The target was the bacterial ferrous iron transporter FeoA-like domain-containing protein.

Target sequence: MSKLSQLAVGQEAVIASIDATNVAAVRLMEMGMTPGCSVKMIGSAPFGDPLEVEIRGYHLSLRKTEADLVELVS

Starting antibody Fv, numbered sequentially along each chain: VH: QVQLQESGPGLVKPSQTLSLTCTVSAYSITSESLWNWIRQHPGKGLEWIGYIFFLGGTNYNPSLKSRVTISRDTSKNQFSLKLSSVTAADTAVYYCARRDLDTKRDSWGQGTTLTVSS VL: DIQMTQSPSSLSASVGDRVTITCRASQNVLNNLAWYQQKPGKVPKPLIYSASSLHSGVPSRFSGSGSGTDFTLTISSLQPEDVATYFCHQLLGKPRTFGAGTKLELK

Backbone model:
């Protein structure tokens, strides 16, 4: 399965689902991480955490563990 | 087994809007799938136009986004493509295709040729 | 956009030959790669999904391998009905993109 944390810098993909069993899922959805929405990997800090993504025209900072909750359409 | 059939005018004049419909049988377009439009240019390759998500959201090729609308009519089990302001570069065979989100299996229509001619 | 580079652009081979066709993605697509076969005047036919999984009804002489950026389609023993153009297609990045195709002919 392909996760948001696995996108290369500059790649854009589409969200398939978010792991609703994790409490962080509500916050991710409030930030605009919803099924069918495009997301683009903008960059990461030197150690790969946090990640910066673009969603709905905004840049958001995510921990790698939060990005791991987001499954991508394939 | 799902079947898809494209229909449309075959010939469109420059600057007009291309309108194609894909009729889906033996499977609901609201089921967990992506409903794609793909085209193939003469002497070139395949180009993904976009899809409508089973939840209704759309995603378009950025190169076409300003001119493309994909929509659906769930009561007729159809999804459609509109491409505005067509030019000769839009001449292609147009395919509709289903991709199952779980199994990753594809089902393609037979394609319909669209020619843009003055 | 993720560019998909196929190699070779064309090849000729004899019945019974092992044929390999390669596809390179300009960015990591993980295993999100499919292969299609297209005969003249026909719709592309799916062969391989998820880089290496055989689509139903596809002969077992076809196989796919690779991950990340480098992928290979192999025909273990070429048959006359395998004359076609073969396309790779990445399904991770938006837009979804296809290779330019590899035309396979008989010698």
């Amino acid at each position: 399965m392909s996760k948001l944390s696995q996108l290369a810098v500059g790649q854009e993909a589409v969200i398939a689902s978010i792991d609703a069993t994790n409490v962080a899922a509500v916050r991710l959805m409030e930030m605009g991480m919803t099924p069918g929405c495009s997301v683009k990997m903008i960059g990461s800090a030197p150690f790969g955490d946090p990640l910066e993504v673009e969603i709905r025209g905004y840049h958001l900072s995510l921990r790698k563990t939060e990005a791991d909750l987001v499954e991508l359409v394939s | 087994q799902v079947q898809l059939q494209e229909s449309g005018p075959g010939l469109v004049k420059p600057s007009q809007t291309l309108s194609l419909t894909c009729t889906v049988s033996a499977y609901s377009i609201t089921s967990e799938s992506l409903w794609n439009w793909i085209r193939q240019h003469p002497g070139k390759g395949l180009e993904w136009i976009g899809y409508i998500f089973f939840l209704g959201g759309t995603n378009y090729n950025p190169s076409l986004k300003s001119r493309v609308t994909i929509s659906r009519d769930t009561s007729k089990n159809q999804f459609s493509l509109k491409l505005s302001s067509v030019t000769a570069a839009d001449t292609a065979v147009y395919y509709c295709a289903r991709r199952d989100l779980d199994t990753k299996r594809d089902s393609w229509g037979q394609g319909t040729t669209l020619t843009v001619s003055s | 956009d993720i560019q998909m580079t196929q190699s070779p652009s064309s090849l000729s081979a004899s019945v019974g030959d092992r044929v390999t066709i390669t596809c390179r993605a300009s960015q990591n697509v993980l295993n999100n790669l499919a292969w299609y076969q297209q005969k003249p005047g026909k719709v592309p036919k799916p062969l391989i999904y998820s880089a290496s999984s055989l689509h139903s009804g596809v002969p077992s002489r076809f196989s796919g391998s690779g991950s990340g950026t480098d992928f290979t389609l192999t025909i273990s023993s070429l048959q006359p009905e395998d004359v076609a153009t073969y396309f790779c297609h990445q399904l991770l990045g938006k837009p979804r993109t296809f290779g330019a195709g590899t035309k396979l002919e008989l010698k």

None of these binders was made or tested, and every structure and binding effect described is a computed prediction.

## Candidate 1

The predicted effect of heavy-chain Phe53Ala + light-chain Gly93Thr on binding was strongly detrimental. Phe53, in CDR-H2, had rested against the target's Pro35 and Gly36, while Gly93, in CDR-L3, only grazed its Glu12. The variant could not be placed reliably. Losing the aromatic ring or constraining a flexible glycine could each have been responsible.

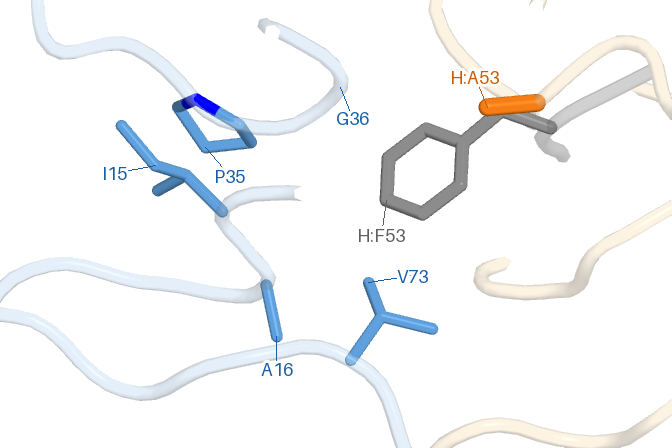
Heavy-chain Phe53Ala near the target's Pro35 and Gly36, with the old side chain gray, the new one orange and target residues blue. Here and below, any dashes link polar atoms that lie close in one sampled model; the description keeps to bonds found in a majority of the models.

## Candidate 2

For heavy-chain Gly57Leu + light-chain Asn32Val, the computed change in binding was a large decrease. Gly57, in CDR-H2, had no lasting contact, but Asn32, in CDR-L1, had hydrogen-bonded to the target's Ser2 and touched its Ser74. Valine's side chain cannot form that bond, though with paired mutations and no dependable complex, the cause stayed open.

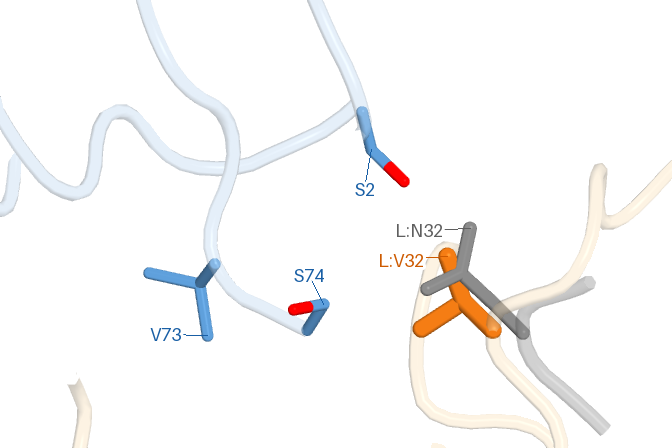
Light-chain Asn32Val with the target's Ser2, Val73 and Ser74.

## Candidate 3

For this binder, light-chain Leu92Tyr was predicted to hinder binding severely. Leu92, in CDR-L3, had nestled against the target's Leu7 and Leu72. No convincing arrangement emerged with tyrosine, whose long, rigid ring may have fitted this hydrophobic patch poorly.

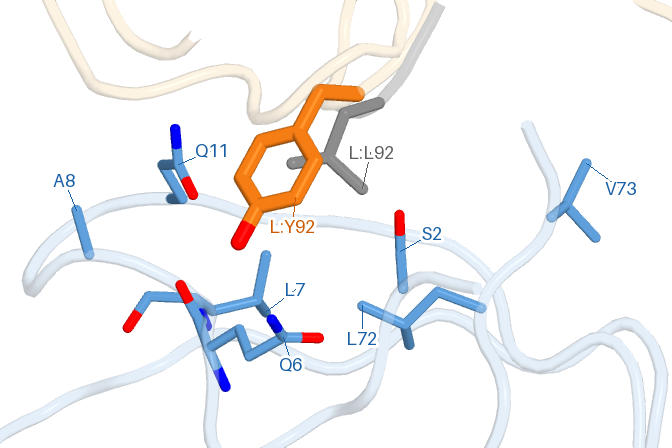
Light-chain Leu92Tyr, overlaid on the earlier pose, near the target's Leu7 and Leu72.

## Candidate 4

Heavy-chain Arg99Gly was predicted to make the antibody bind much worse. Arg99, in CDR-H3, had lain against Ser74, the target's last residue, and hydrogen-bonded to its backbone. Glycine left no side chain to do either job, and the binding position became uncertain.

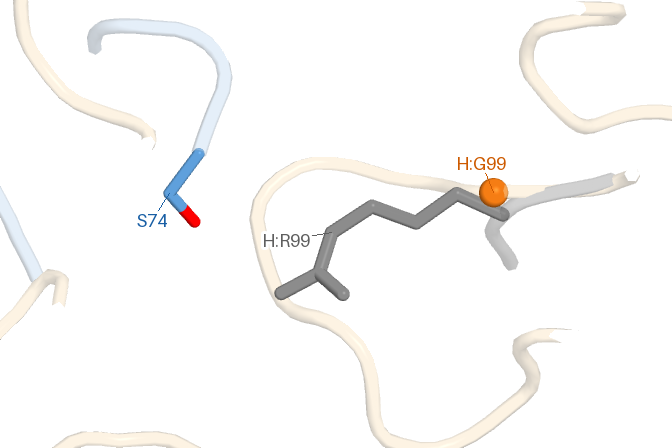
Heavy-chain Arg99Gly, overlaid on the earlier pose, beside the target's Ser74.

## Candidate 5

The predicted effect of heavy-chain Arg99Ser was far weaker binding, again without a trustworthy complex. Serine can donate a hydrogen bond, but it probably lacked the reach to replace arginine at the target's Ser74. It also lacked the positive charge that would suit a chain's terminal carboxylate.

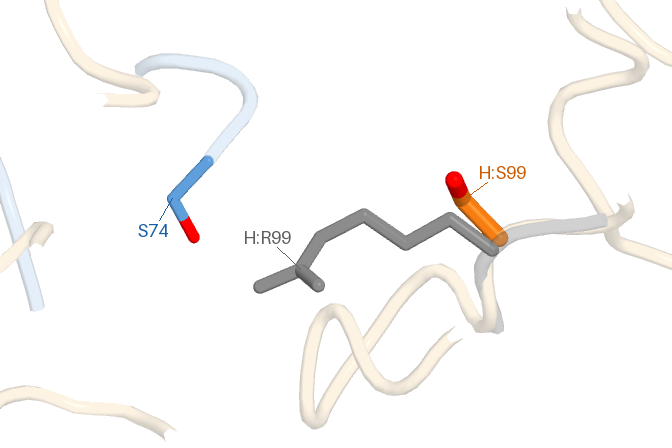
Heavy-chain Arg99Ser, overlaid on the earlier pose, beside the target's Ser74.

## Candidate 6

The modelled effect of heavy-chain Leu34Ile + light-chain Leu92Tyr on binding was highly unfavorable. Ile34, in CDR-H1, kept leucine's contact with the target's Val73. Tyr92 held on to the target's Leu7, gave up Leu72, met Gln11 and hydrogen-bonded to the backbone of Gln6 and Ala8.

Heavy-chain Tyr51 and Phe53 gained hydrophobic contacts, but heavy-chain Asn59 lost its hydrogen bonds to the target's Gly36 and Ser38, and light-chain Gln27 no longer lay against the target's Gln11. The new contacts apparently failed to make up for the old ones.

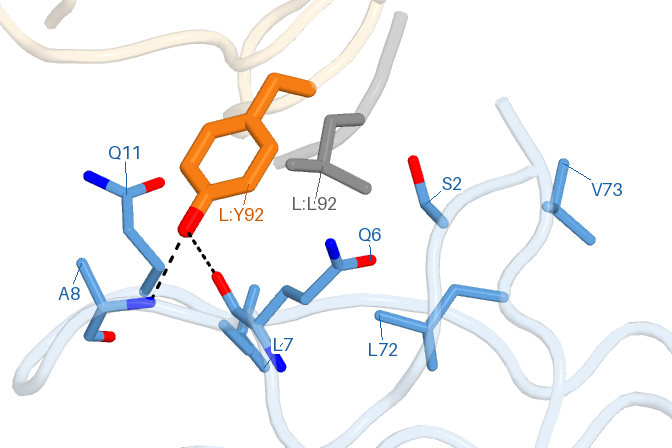
Light-chain Leu92Tyr among the target's Gln6, Leu7, Ala8, Gln11 and Leu72.

## Candidate 7

Light-chain Lys94Arg brought a large decrease in predicted binding. Lys94, in CDR-L3, had held the target's Glu12 through a backbone-to-backbone hydrogen bond, close packing and a salt bridge, and had also hydrogen-bonded to its Ser38. Arginine kept the charge but gave no reliable complex, suggesting that lysine's slimmer shape mattered.

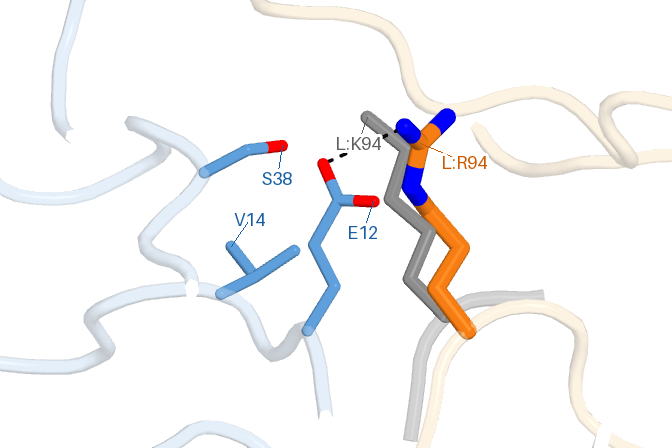
Light-chain Lys94Arg with the target's Glu12, Val14 and Ser38.

## Candidate 8

Light-chain Leu30Tyr was expected to hinder this antibody's binding badly. Leu30, in CDR-L1, had leaned on the target's Ser2 and Gln6. Tyrosine may have been too bulky there, although the modelled complex was too uncertain to show why.

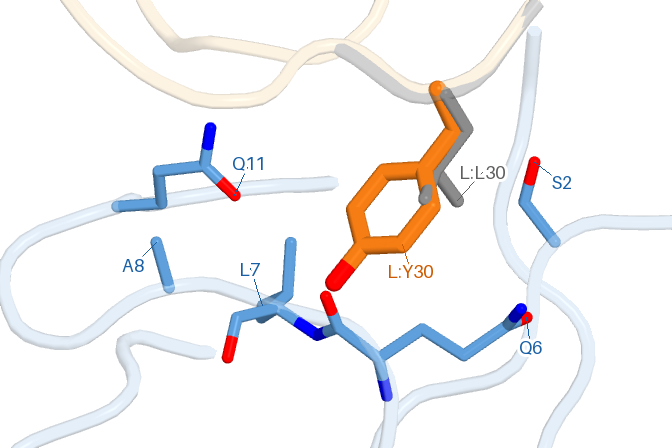
Light-chain Leu30Tyr, overlaid on the earlier pose, near the target's Ser2 and Gln6.

## Candidate 9

With heavy-chain Phe53Tyr, the antibody was predicted to bind about as well as before. The ring stayed against the target's Pro35 and Gly36, and the added hydroxyl allowed a hydrogen bond to the backbone of its Ala16. That bond may only have repaid the cost of taking the hydroxyl out of water. The starting sequence remained the working design.

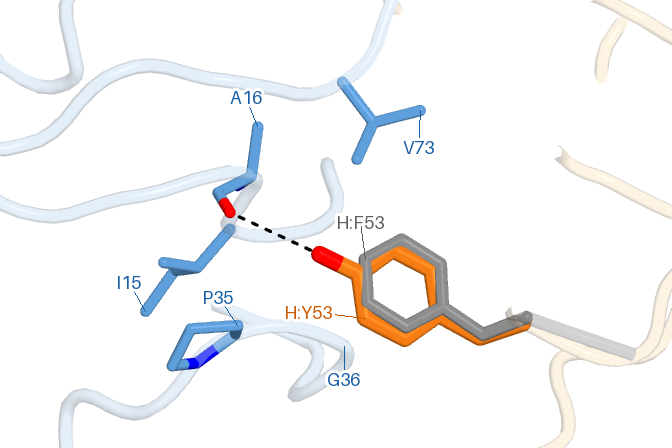
Heavy-chain Phe53Tyr with the target's Ala16, Pro35 and Gly36.

## Candidate 10

The computed result of heavy-chain Tyr51Met + light-chain Leu91Tyr was much weaker binding. Tyr51, in CDR-H2, had only brushed the target's Val14 and Val73, while Leu91, in CDR-L3, sat against its Ser74. The variant found no clear position on the target. Crowding near Ser74 was one possible reason, but neither mutation was tried alone.

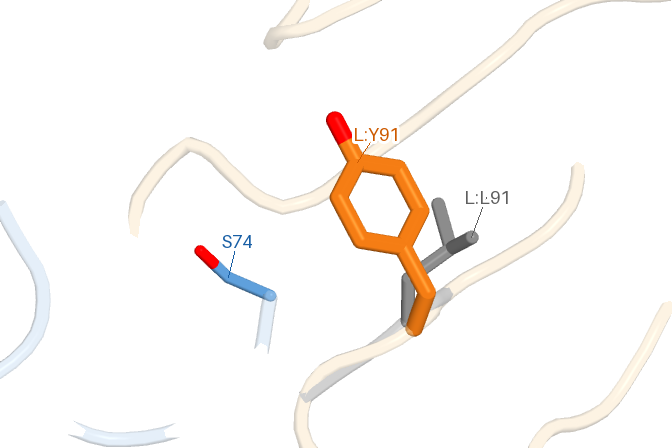
Light-chain Leu91Tyr beside the target's Ser74.

## Candidate 11

The computed effect of heavy-chain Leu55Phe + light-chain Asn32Asp on binding was favorable. Leu55, in CDR-H2, had hardly reached the target's Pro35, whereas Phe55 settled against it, a familiar pairing of aromatic and proline rings. Heavy-chain Phe53 left Pro35 and picked up the target's Val14 and Val73. Asp32, nearly the same shape as asparagine, preserved the hydrogen bond to the target's Ser2 and the contact with its Ser74.

Light-chain Lys94 lost its salt bridge to the target's Glu12, which the broader hydrophobic contact may have outweighed. The credit could not be divided between the mutations, and both went into the working design.

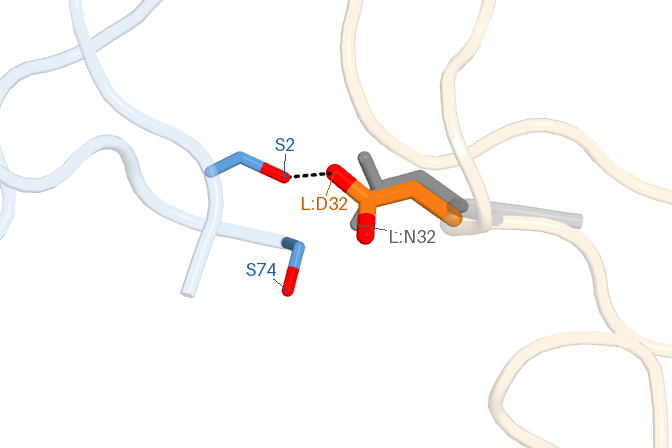
Light-chain Asn32Asp with the target's Ser2 and Ser74.

## Candidate 12

For heavy-chain Asn59Tyr, the predicted change in binding was a steep decrease. Asn59, in CDR-H2, had touched the target's Val14 and hydrogen-bonded to its Ser38 and Gly36 backbone. A large ring probably could not reproduce the small amide's geometry, and no credible complex formed in the model.

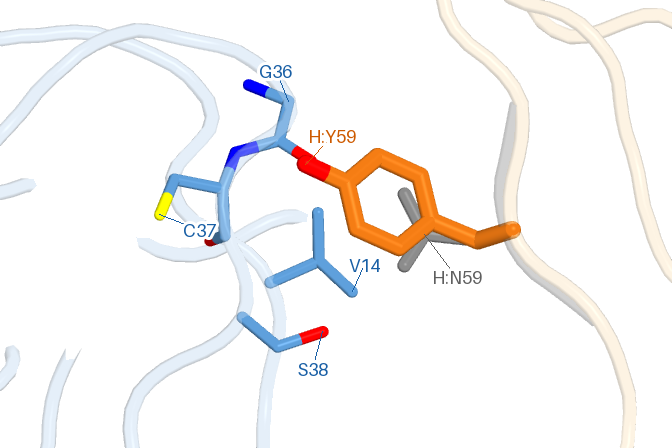
Heavy-chain Asn59Tyr, overlaid on the earlier pose, near the target's Val14, Gly36 and Ser38.

## Candidate 13

For this binder, light-chain Asp32Glu + Leu92Ile was predicted to hinder binding greatly. Glutamate lengthened the side chain that had bonded to the target's Ser2, and isoleucine moved the branch point of the one that had met its Leu7 and Leu72. Both changes were conservative, yet the variant's placement was unreliable, hinting that at least one site needed an exact shape.

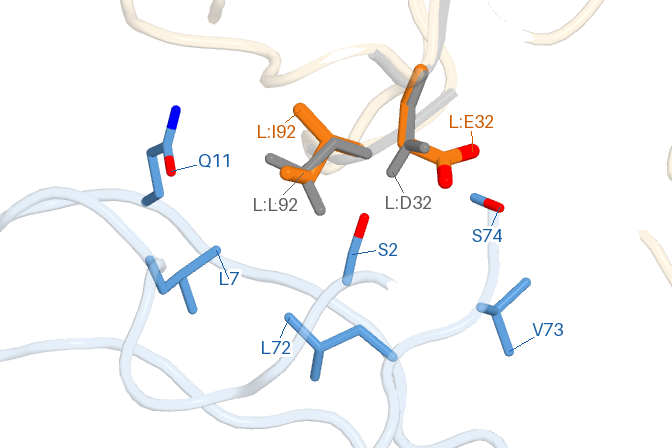
Light-chain Asp32Glu + Leu92Ile, overlaid on the earlier pose, near the target's Ser2, Leu7, Leu72 and Ser74.

## Candidate 14

Heavy-chain Leu34Tyr + Tyr51Pro made the antibody a far worse binder in the prediction. In the working design, Tyr51 lay against the target's Val73, which Leu34 only skimmed. No dependable complex emerged. Proline removed a ring and may have distorted the base of CDR-H2, though the added bulk at position 34 could also have mattered.

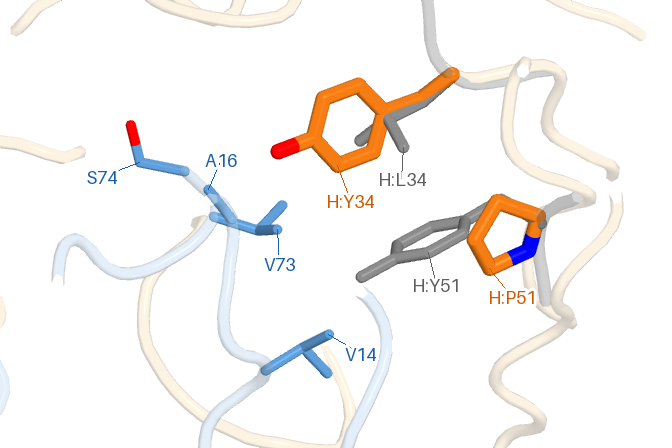
Heavy-chain Leu34Tyr + Tyr51Pro, overlaid on the earlier pose, near the target's Val14 and Val73.

## Candidate 15

The expected effect of light-chain Lys94Arg + Arg96Lys was that binding became much weaker. Lys94 had engaged the target's Glu12 and Ser38, and Arg96, also in CDR-L3, had hydrogen-bonded to its Ser74 backbone. The antibody now sat differently, with Arg94 making no lasting contact and Lys96 forming a salt bridge to the target's Glu30. As in candidate 7, keeping the charge did not appear to be enough.

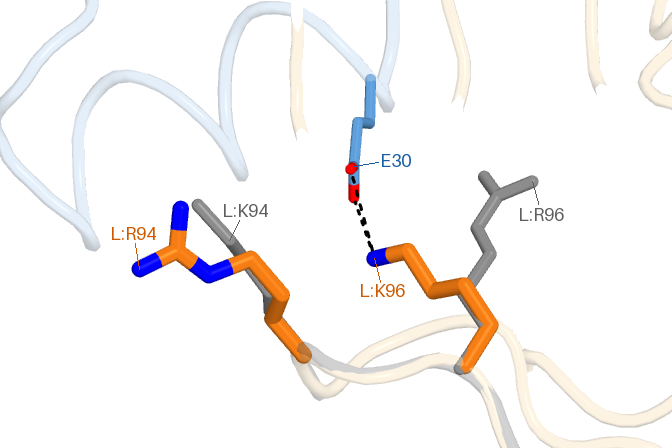
Light-chain Lys94Arg + Arg96Lys with the target's Glu30, the old binder overlaid on the new pose.

## Candidate 16

The predicted effect of heavy-chain Lys104Gln on binding was very detrimental. In the working design, Lys104 of CDR-H3 only grazed the target's Glu71 and Ser74, whereas Gln104 hydrogen-bonded to Ser74. However, heavy-chain Asn59 lost its bonds to the target's Gly36 and Ser38, and light-chain Gln27 lost its bond to Gln11. Removing a positive charge near the acidic Glu71 may have contributed, but the local contacts did not explain those distant losses.

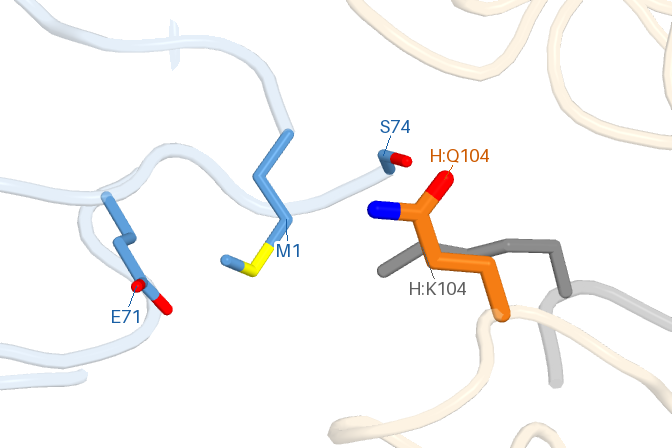
Heavy-chain Lys104Gln with the target's Met1, Glu71 and Ser74.

## Candidate 17

Heavy-chain Arg99Tyr produced a large decrease in computed binding. Tyrosine offered bulk and a hydroxyl in place of arginine's hold on the target's Ser74, yet the complex was as uncertain as with glycine or serine. Together, these results suggested a need for arginine's combination of reach, flexibility and charge.

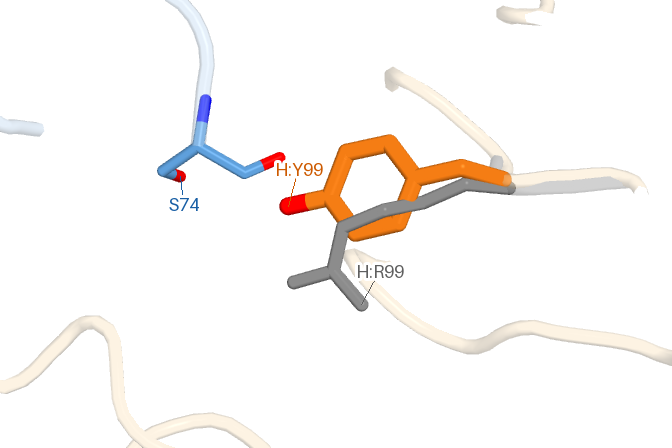
Heavy-chain Arg99Tyr, overlaid on the earlier pose, beside the target's Ser74.

## Candidate 18

For this binder, heavy-chain Gly57Ile was predicted to help binding. Glycine had made no lasting contact, while isoleucine lay against the target's Gly36, probably covering backbone left exposed by that residue's lack of a side chain. The mutation joined the working design. The similar leucine in candidate 2 had come with light-chain Asn32Val and an earlier background, so that result had not ruled out a hydrophobic residue here.

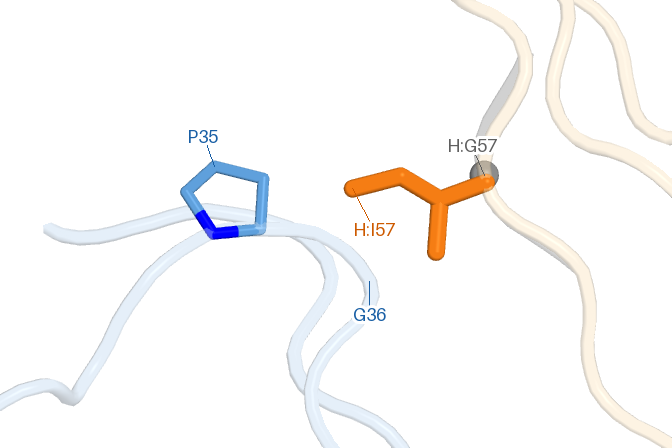
Heavy-chain Gly57Ile with the target's Pro35 and Gly36.

## The final design

Candidate 18 was the best overall, carrying heavy-chain Leu55Phe + Gly57Ile and light-chain Asn32Asp. It was predicted to bind far better than the starting antibody, with a confidently modelled interface.

Final sequence: VH: QVQLQESGPGLVKPSQTLSLTCTVSAYSITSESLWNWIRQHPGKGLEWIGYIFFFGITNYNPSLKSRVTISRDTSKNQFSLKLSSVTAADTAVYYCARRDLDTKRDSWGQGTTLTVSS VL: DIQMTQSPSSLSASVGDRVTITCRASQNVLNDLAWYQQKPGKVPKPLIYSASSLHSGVPSRFSGSGSGTDFTLTISSLQPEDVATYFCHQLLGKPRTFGAGTKLELK

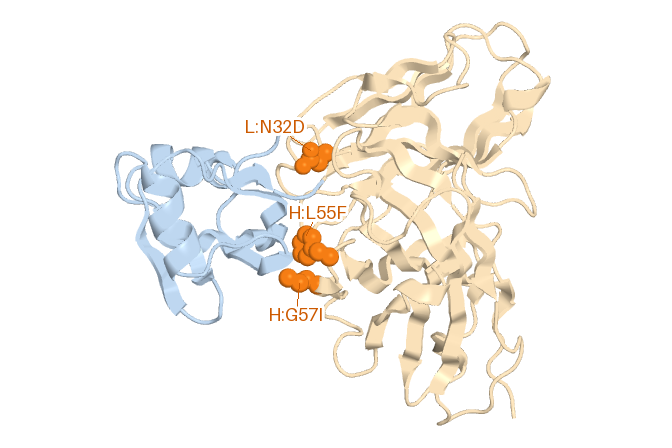
The final complex, with the target pale blue, the binder pale orange and side chains that differ from the start as orange spheres.

## What this target wanted from a binder

The predictions favored hydrophobic coverage of the target's Val14, Pro35, Gly36 and Val73 by heavy-chain Phe53, Phe55 and Ile57, with tyrosine tolerated at position 53 in the starting design. Next to them, they favored the small amide of heavy-chain Asn59, bonded to the target's Gly36 and Ser38.

At the target's terminal Ser74, the preferred arrangement had heavy-chain Arg99 and light-chain Arg96 bonding to the backbone, light-chain Leu91 alongside and the positive heavy-chain Lys104 nearby. Light-chain Asp32 supplied a short polar link to the target's Ser2. Leucine suited light-chain position 30, against the target's Ser2 and Gln6, and position 92, against its Leu7 and Leu72. Light-chain Lys94 held the target's Glu12 and Ser38, while light-chain Ile2, Gln27 and Asn28 surrounded its Gln11.

The predictions argued against tyrosine at light-chain positions 30 and 92 or heavy-chain position 59, against replacing heavy-chain Arg99 or Lys104, and against treating lysine and arginine as interchangeable. They favored adding hydrophobic surface where CDR-H2 had scarcely reached the target, while keeping the established hydrogen bonds intact.